# Fitting an antibody Fv to the charged helices of a YCII-related protein

A surface rich in lysine and glutamate poses an awkward chemical problem. Its side chains are flexible and well hydrated, and a binder that buries them has to compensate for the water they lose. The target here, a YCII-related domain-containing protein from Pseudomonadota, presents such a surface, with small nonpolar residues scattered among the charges.

Target sequence: MQFLALYTADSMGPPDAEHMKKMGALIDKQKKAGKLISTGGLKLRDKNGLRIRQKNGAATIENGGAAWAGATGWALLQAETREELVADVKEFLAVAGDGVSEVIEISDAPPEMKS

Starting Fv: VH: QVQLQQSGAELVKPGASVKLSCKASGYTFTNYLMYWVKQRPGQGLEWIGEIYPKNDDTNFNEKFKSKATLTVDKSSSTAYMQLSSLTSEDSAVYYCTRGTYFRYWGQGTLVTVSA VL: DIQMTQSPASLSVSVGETVTITCRASENIKGMVAWYQQKQGKSPQLLVYAADILKDGVPSRFSGSGSGTQYSLKINSLQSEDFGSYYCQHTWELPLTFGGGTKLEIK

Here is the predicted structure of the unmutated complex.
């Protein structure tokens, strides 16, 4: 099973060098344990986000807003059970600090087209 | 259906070397660290080290760094541990295991070092 | 290196009793603890990981708990198949280290 995880920190203080080193070690560890496929940072959506909506063939662009303020990190995770996923996120939060990880299971393949 | 099949028991002389094998099946061998653990009779468990088959990266418990050499054969999905300069203190059961929480264990290989 | 001090080293108990095994880490390991059961002549088997998560198929009479430097494995209503050796292990950083073990004997 694959999951998208989005991390929002409770506070955004500047990380020190030891913190960044531990985060790098965790990323390497989880990749080599087959748990982490890829990960990265996200800029805040209220300053750097876009929403592009298509309605009846017409596209509109909405730049980010306060209601979108949220996650600053993302990860593509995999686990065989929900319990394993929870353990992996707990390990991440132990390094990342107090905050919230929202985790959503990813569909394996596109839905079969209607005949 | 992850399986780790280890080589058979070894009876060896002091000063010799021995090469133990761990054949993996049921998963993509190159995507996961393989760990090695020592257990002396009636004693606890010691982590020896680990190897990442994709690129041969290793980490060792300092106690075993000069004793153990870890290698892999990707084509046969087999991990190897060579123990050198054997003494009676190397008489133990040696396990291979996979997973950050050692979820999957081989059956163990008994090494007996005897004059 | 992080040392895991496990107690008791051995314990003799009757079926139906409740057992608690403890591990103390020499520094904060942030809940990154696993527990293993080993029956005589067999490989160790994972019971609990991330301090309090049961591996699939492990009976609910087993539970893990703790935080910081102190962690416990509890076995409620002990069964005859539960005897053997138990080990804690931290997974926080290298080198990985195990507790000294607890031999659980059934009276």

Residues are numbered sequentially along each chain, not by an antibody scheme. All structures and binding outcomes here were computed, not measured. Each trial was made on the best design so far and compared with it.

## The light-chain loops

Trial 1 was light Trp92Phe + Glu93Asp, and predicted affinity fell sharply. Light Trp92 had rested on target Ala94 and Val95, while light Glu93 formed a salt bridge with target Lys22. The variant could not be placed reliably on the target. Both edits kept the chemical class but shortened the side chain, so lost reach may have mattered, though neither was tested alone.

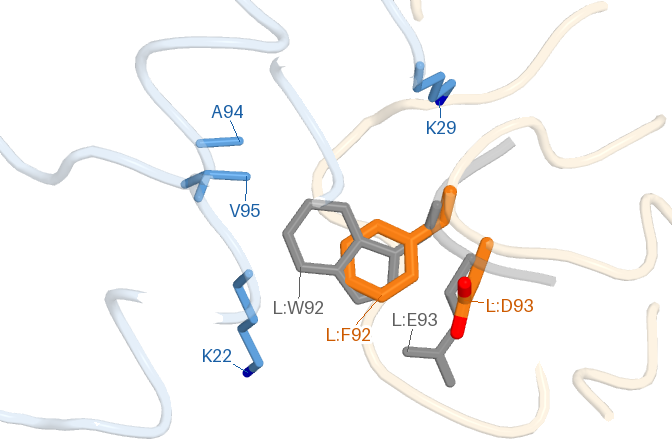
Light Trp92Phe + Glu93Asp near target Lys22, Ala94 and Val95, with old side chains gray, new ones orange and target residues blue. The close-ups each come from a single predicted structure, whose polar contacts are dashed; the description keeps to bonds found in a majority of the models.

Trial 2, light Thr91Trp, was predicted to be very harmful. The threonine's backbone had hydrogen-bonded to target Lys29, and with tryptophan no dependable binding geometry emerged. A backbone bond does not require threonine, so the likelier problem was the size and shape of the fused indole ring.

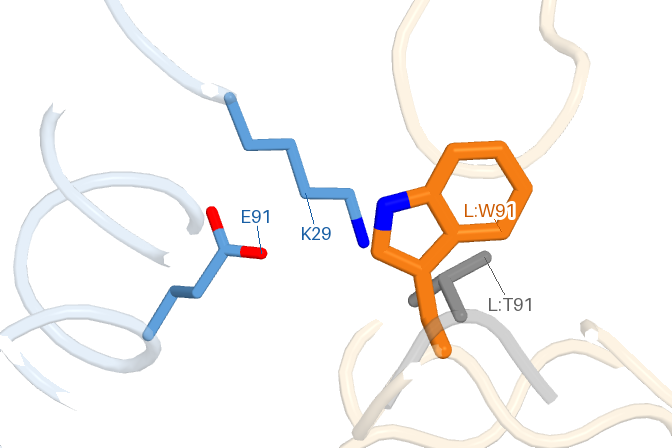
Light Thr91Trp with target Lys29 and Glu91.

Light Ile53Ser, in trial 3, was expected to make a much weaker binder. The isoleucine had lain against target Glu83, Val86 and Ala87, and the variant's placement was uncertain. A small, polar serine presumably could not cover that partly nonpolar stretch of helix.

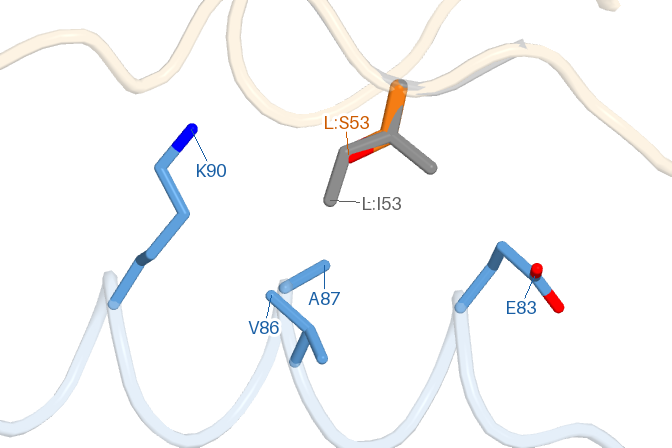
Light Ile53Ser laid onto the earlier design's pose, with target Glu83, Val86, Ala87 and Lys90.

## Heavy-chain contacts with target Glu84 and Lys32

In trial 4, heavy Arg103Tyr lowered predicted affinity greatly. The arginine had both leaned on target Glu84 and formed a salt bridge with it. No trustworthy complex was modelled for tyrosine, which offers bulk but no charge, suggesting that the ion pair mattered.

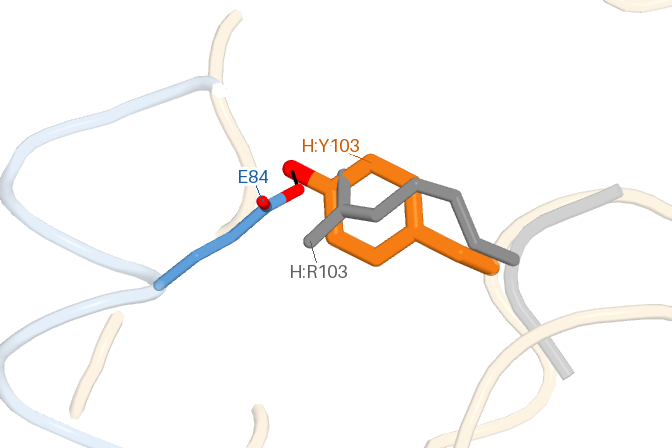
Heavy Arg103Tyr beside target Glu84.

Trial 5 tested heavy Leu33Phe, which was predicted to diminish binding severely. The leucine had nestled against target Lys32, and their backbones shared a hydrogen bond. The variant settled into no convincing position, perhaps because a rigid ring disturbed that close approach.

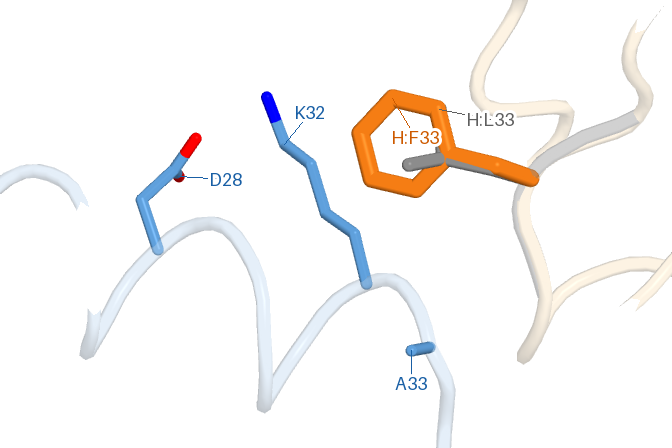
Heavy Leu33Phe laid onto the earlier design's pose, with target Asp28, Lys32 and Ala33.

## The rim of the interface

With light Asp56Tyr in trial 6, predicted affinity was essentially unchanged. The aspartate had sat near the like charge of target Glu83, whereas tyrosine only grazed that residue. Any repulsion was probably weak, as is common where water can screen charges. The edit was not kept.

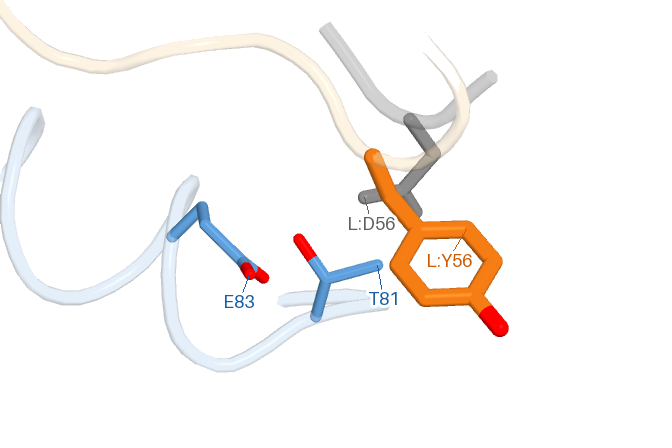
Light Asp56Tyr near target Thr81 and Glu83.

Trial 7, heavy Asn55Asp, was predicted to be harmless but no help, and was also dropped. Neither residue made steady contact with the target. Nearby, heavy Asp57 came close to the like charge of target Asp28, without evident cost.

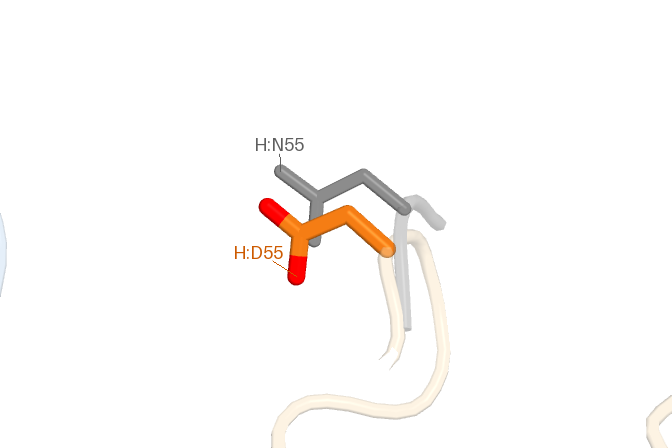
Heavy Asn55Asp, with no target residue close enough to be drawn.

## Heavy position 52 and light position 49

Trial 8 combined heavy Tyr52Asn + light Tyr49Asp, and predicted affinity was far lower. Heavy Tyr52 had lain along target Lys32. Light Tyr49, a framework residue, had covered target Glu83, Glu84 and Ala87 and hydrogen-bonded to the Glu84 backbone. The variant's binding mode was left unresolved. Losing the ring beside the lysine or putting an acid beside the glutamates could each have been responsible.

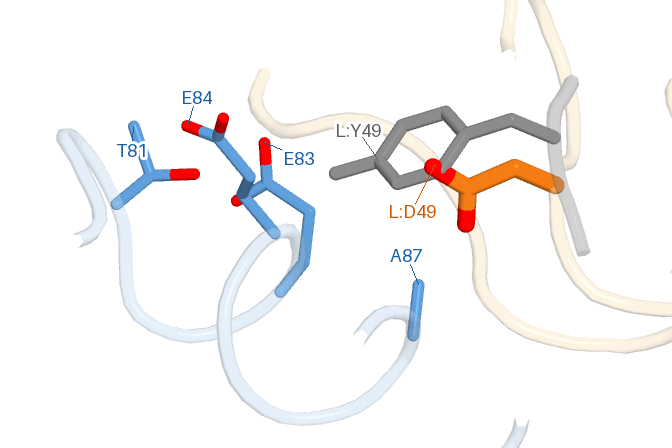
The light Tyr49Asp edit with target Thr81, Glu83, Glu84 and Ala87.

Heavy Leu33Val + Tyr52Trp followed in trial 9 and was expected to give a far weaker binder. Both original residues had pressed on target Lys32, and no credible arrangement was found for the variant. Shrinking one and enlarging the other may have spoiled the fit around the lysine, but their effects could not be separated.

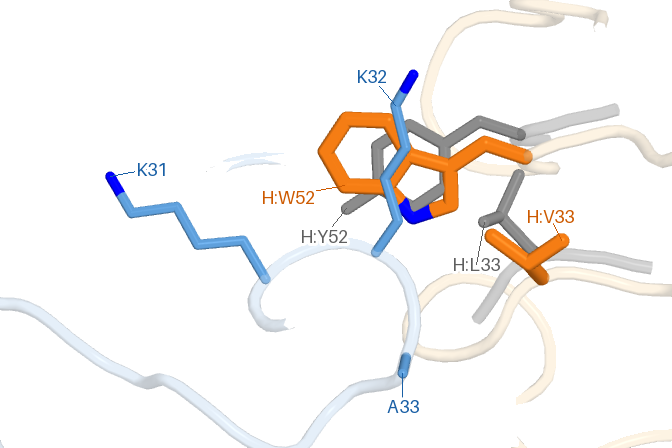
Heavy Leu33Val + Tyr52Trp with target Lys31, Lys32 and Ala33.

In trial 10, light Tyr49Met raised predicted affinity. Methionine gave up the hydrogen bond to the target Glu84 backbone but still covered Glu83, Glu84 and Ala87. Elsewhere, heavy Arg103 gained a salt bridge with target Glu80 and light Ile53 reached target Lys90, while heavy Thr100 lost its hydrogen bond to target Lys35. The flexible, nonpolar side chain may have let the surfaces settle together more comfortably. This became the best design so far.

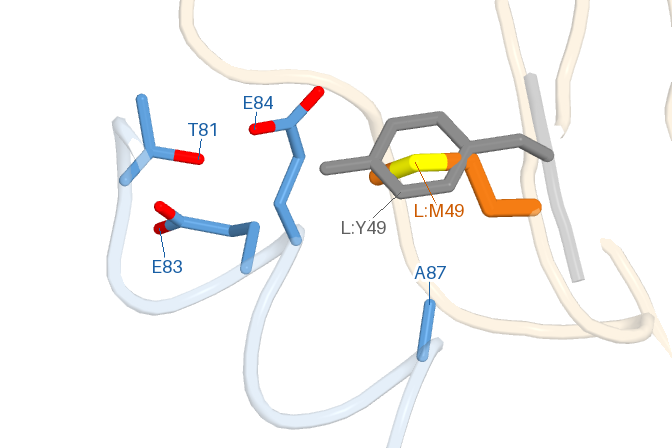
Light Tyr49Met against target Glu83, Glu84 and Ala87.

## CDR-H3, CDR-L3 and CDR-L2 along the acidic helix

Trial 11 added heavy Tyr101Arg + light Thr91Tyr, and the pair was predicted to boost binding. Heavy Tyr101 had touched target Ala87 and hydrogen-bonded to its backbone. Arginine stayed against Ala87 and formed salt bridges with target Asp88 and Glu91, although it also approached the positive Lys35. Light Tyr91 traded the backbone bond to target Lys29 for packing on target Glu91, so this position could hold a ring, at least in this context.

Light Met32 also gained contact with target Lys90, while light Ile53 lost Ala87. The new salt bridges were a plausible source of the gain, but neither edit was isolated. Both were carried forward.

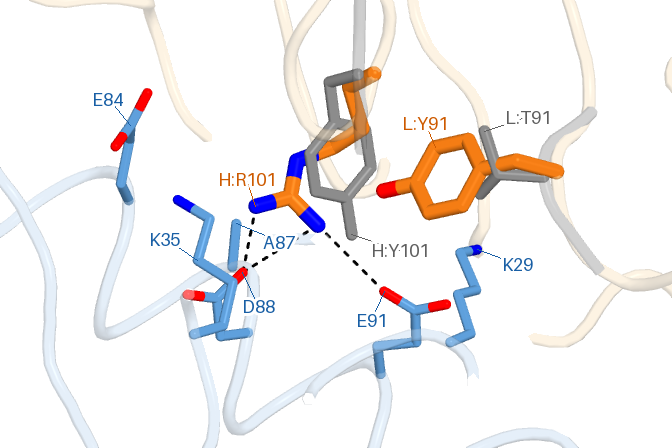
Heavy Tyr101Arg + light Thr91Tyr among target Lys29, Lys35, Glu84, Ala87, Asp88 and Glu91.

Light Leu54Ile, trial 12, left predicted affinity about where it was. Either isomer merely brushed target Glu83, so moving the branch point probably changed little at the interface. Leucine was retained.

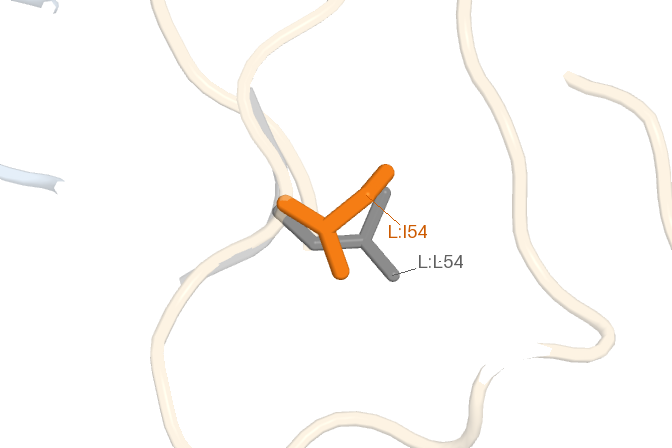
Light Leu54Ile, with no target residue near enough to be drawn.

## The heavy chain around target Lys32 and Ala33

Trial 13 was heavy Tyr52Leu, and predicted affinity fell steeply. Leucine still lay against target Lys32, and light Ile53 regained target Ala87, so the contacts did not explain the loss. An aromatic face can attract a lysine's charge in a way leucine cannot, which may have been the difference.

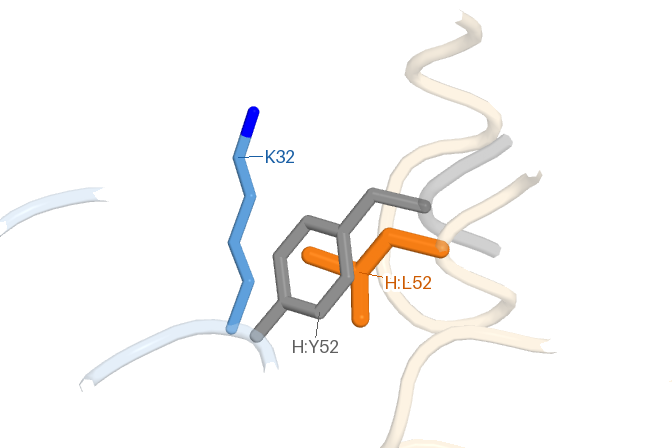
Heavy Tyr52Leu beside target Lys32.

Heavy Tyr32His, in trial 14, was expected to make a stronger binder. Tyrosine had rested on target Ala33 and Gly34. Histidine kept only the Ala33 contact but added a hydrogen bond to its backbone, and heavy Thr100 recovered its bond to target Lys35. The smaller ring seemed to put a polar group at a suitable distance from the helix end. The edit joined the best design so far.

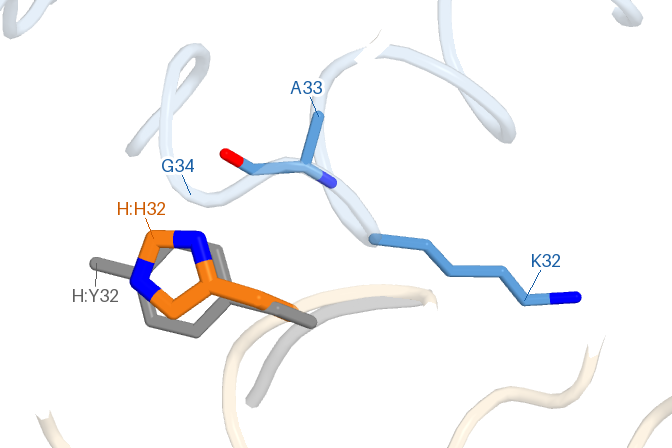
Heavy Tyr32His with target Lys32, Ala33 and Gly34.

## Around target Glu91

In trial 15, heavy Arg101His was predicted to be harmful. By then, the arginine formed salt bridges with target Glu84, Asp88 and Glu91, hydrogen-bonded to the Glu84 backbone and lay on Ala87. Histidine only skimmed target Lys35, Ala87 and Asp88, and new packing of heavy Thr100 on Lys35 did not compensate. Shorter and mostly neutral, histidine apparently lacked the reach and charge for this acidic cluster, so arginine stayed.

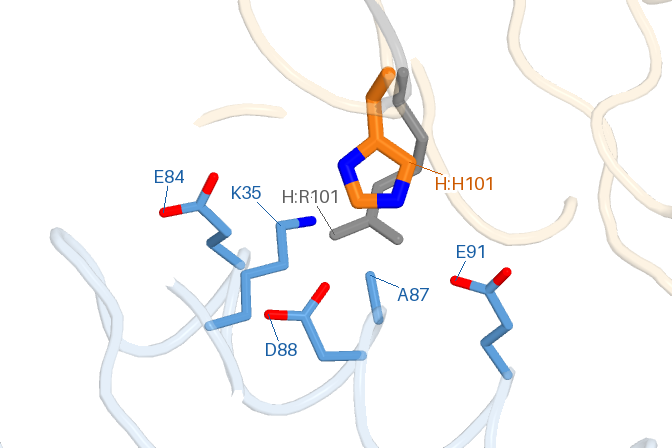
Heavy Arg101His with target Lys35, Glu84, Ala87, Asp88 and Glu91.

Trial 16, heavy Asp56Gly + light Met32Phe, made no clear difference to predicted affinity. Heavy position 56 had no steady target contact before or after. Light Met32 had touched target Lys90 and Glu91, whereas phenylalanine touched Leu26, Glu91 and Val95. Among other shifts, heavy Glu50 gained a salt bridge with target Lys29, while heavy Arg101 lost its bond to the target Glu84 backbone. Gains and losses may have cancelled, and neither edit was kept.

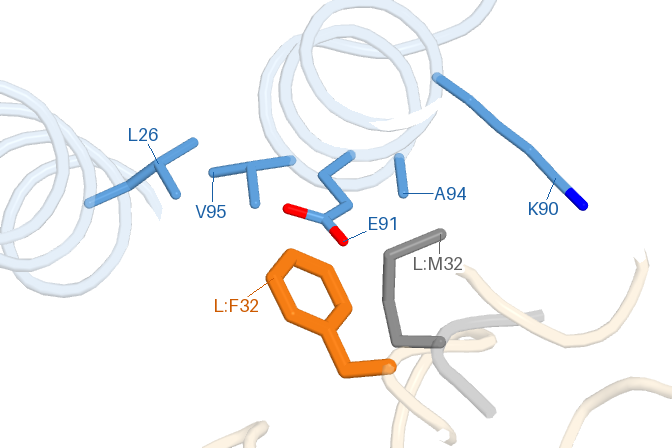
The light Met32Phe edit with target Leu26, Lys90, Glu91 and Val95.

## What this target wants from a binder

The best design overall came from trial 14 and carried heavy Tyr32His + Tyr101Arg and light Tyr49Met + Thr91Tyr. Its interface was modelled with confidence, and its predicted affinity was far higher than that of the starting Fv.

Final Fv: VH: QVQLQQSGAELVKPGASVKLSCKASGYTFTNHLMYWVKQRPGQGLEWIGEIYPKNDDTNFNEKFKSKATLTVDKSSSTAYMQLSSLTSEDSAVYYCTRGTRFRYWGQGTLVTVSA VL: DIQMTQSPASLSVSVGETVTITCRASENIKGMVAWYQQKQGKSPQLLVMAADILKDGVPSRFSGSGSGTQYSLKINSLQSEDFGSYYCQHYWELPLTFGGGTKLEIK

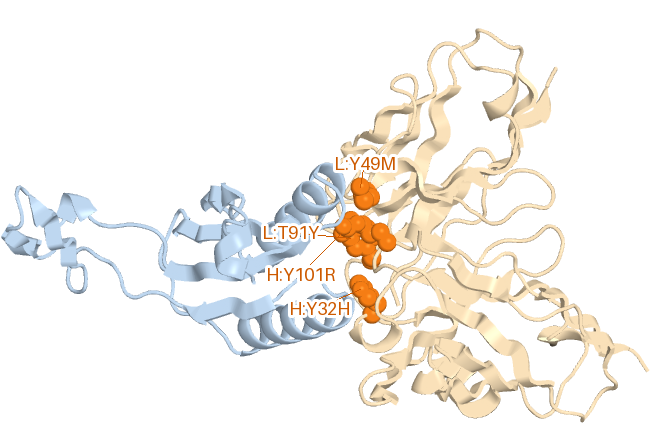
The whole final complex, with the target pale blue, the binder pale orange and side chains that differ from the start as orange spheres.

The predictions favored long, positive side chains at heavy 101 and 103, facing target Glu80, Glu84, Asp88 and Glu91. Around target Lys32, they favored leucine at heavy 33 and tyrosine at heavy 52, with heavy Asp57 supplying a countercharge. Histidine at heavy 32 suited the neighboring Ala33 backbone.

On the light chain, they favored nonpolar Met49 and Ile53 along the target helix from Glu83 to Lys90. Light Tyr91 fitted against target Glu91, though its own contribution remained unknown. Light Trp92 and Glu93 were worth preserving as a pair, facing target Ala94, Val95 and Lys22.

The predictions argued against replacing either CDR-H3 arginine with the rings tried, removing the ring at heavy 52, putting serine at light 53, or introducing phenylalanine at heavy 33 or tryptophan at light 91. Edits at the rim, including removal of a like-charge pairing, offered little.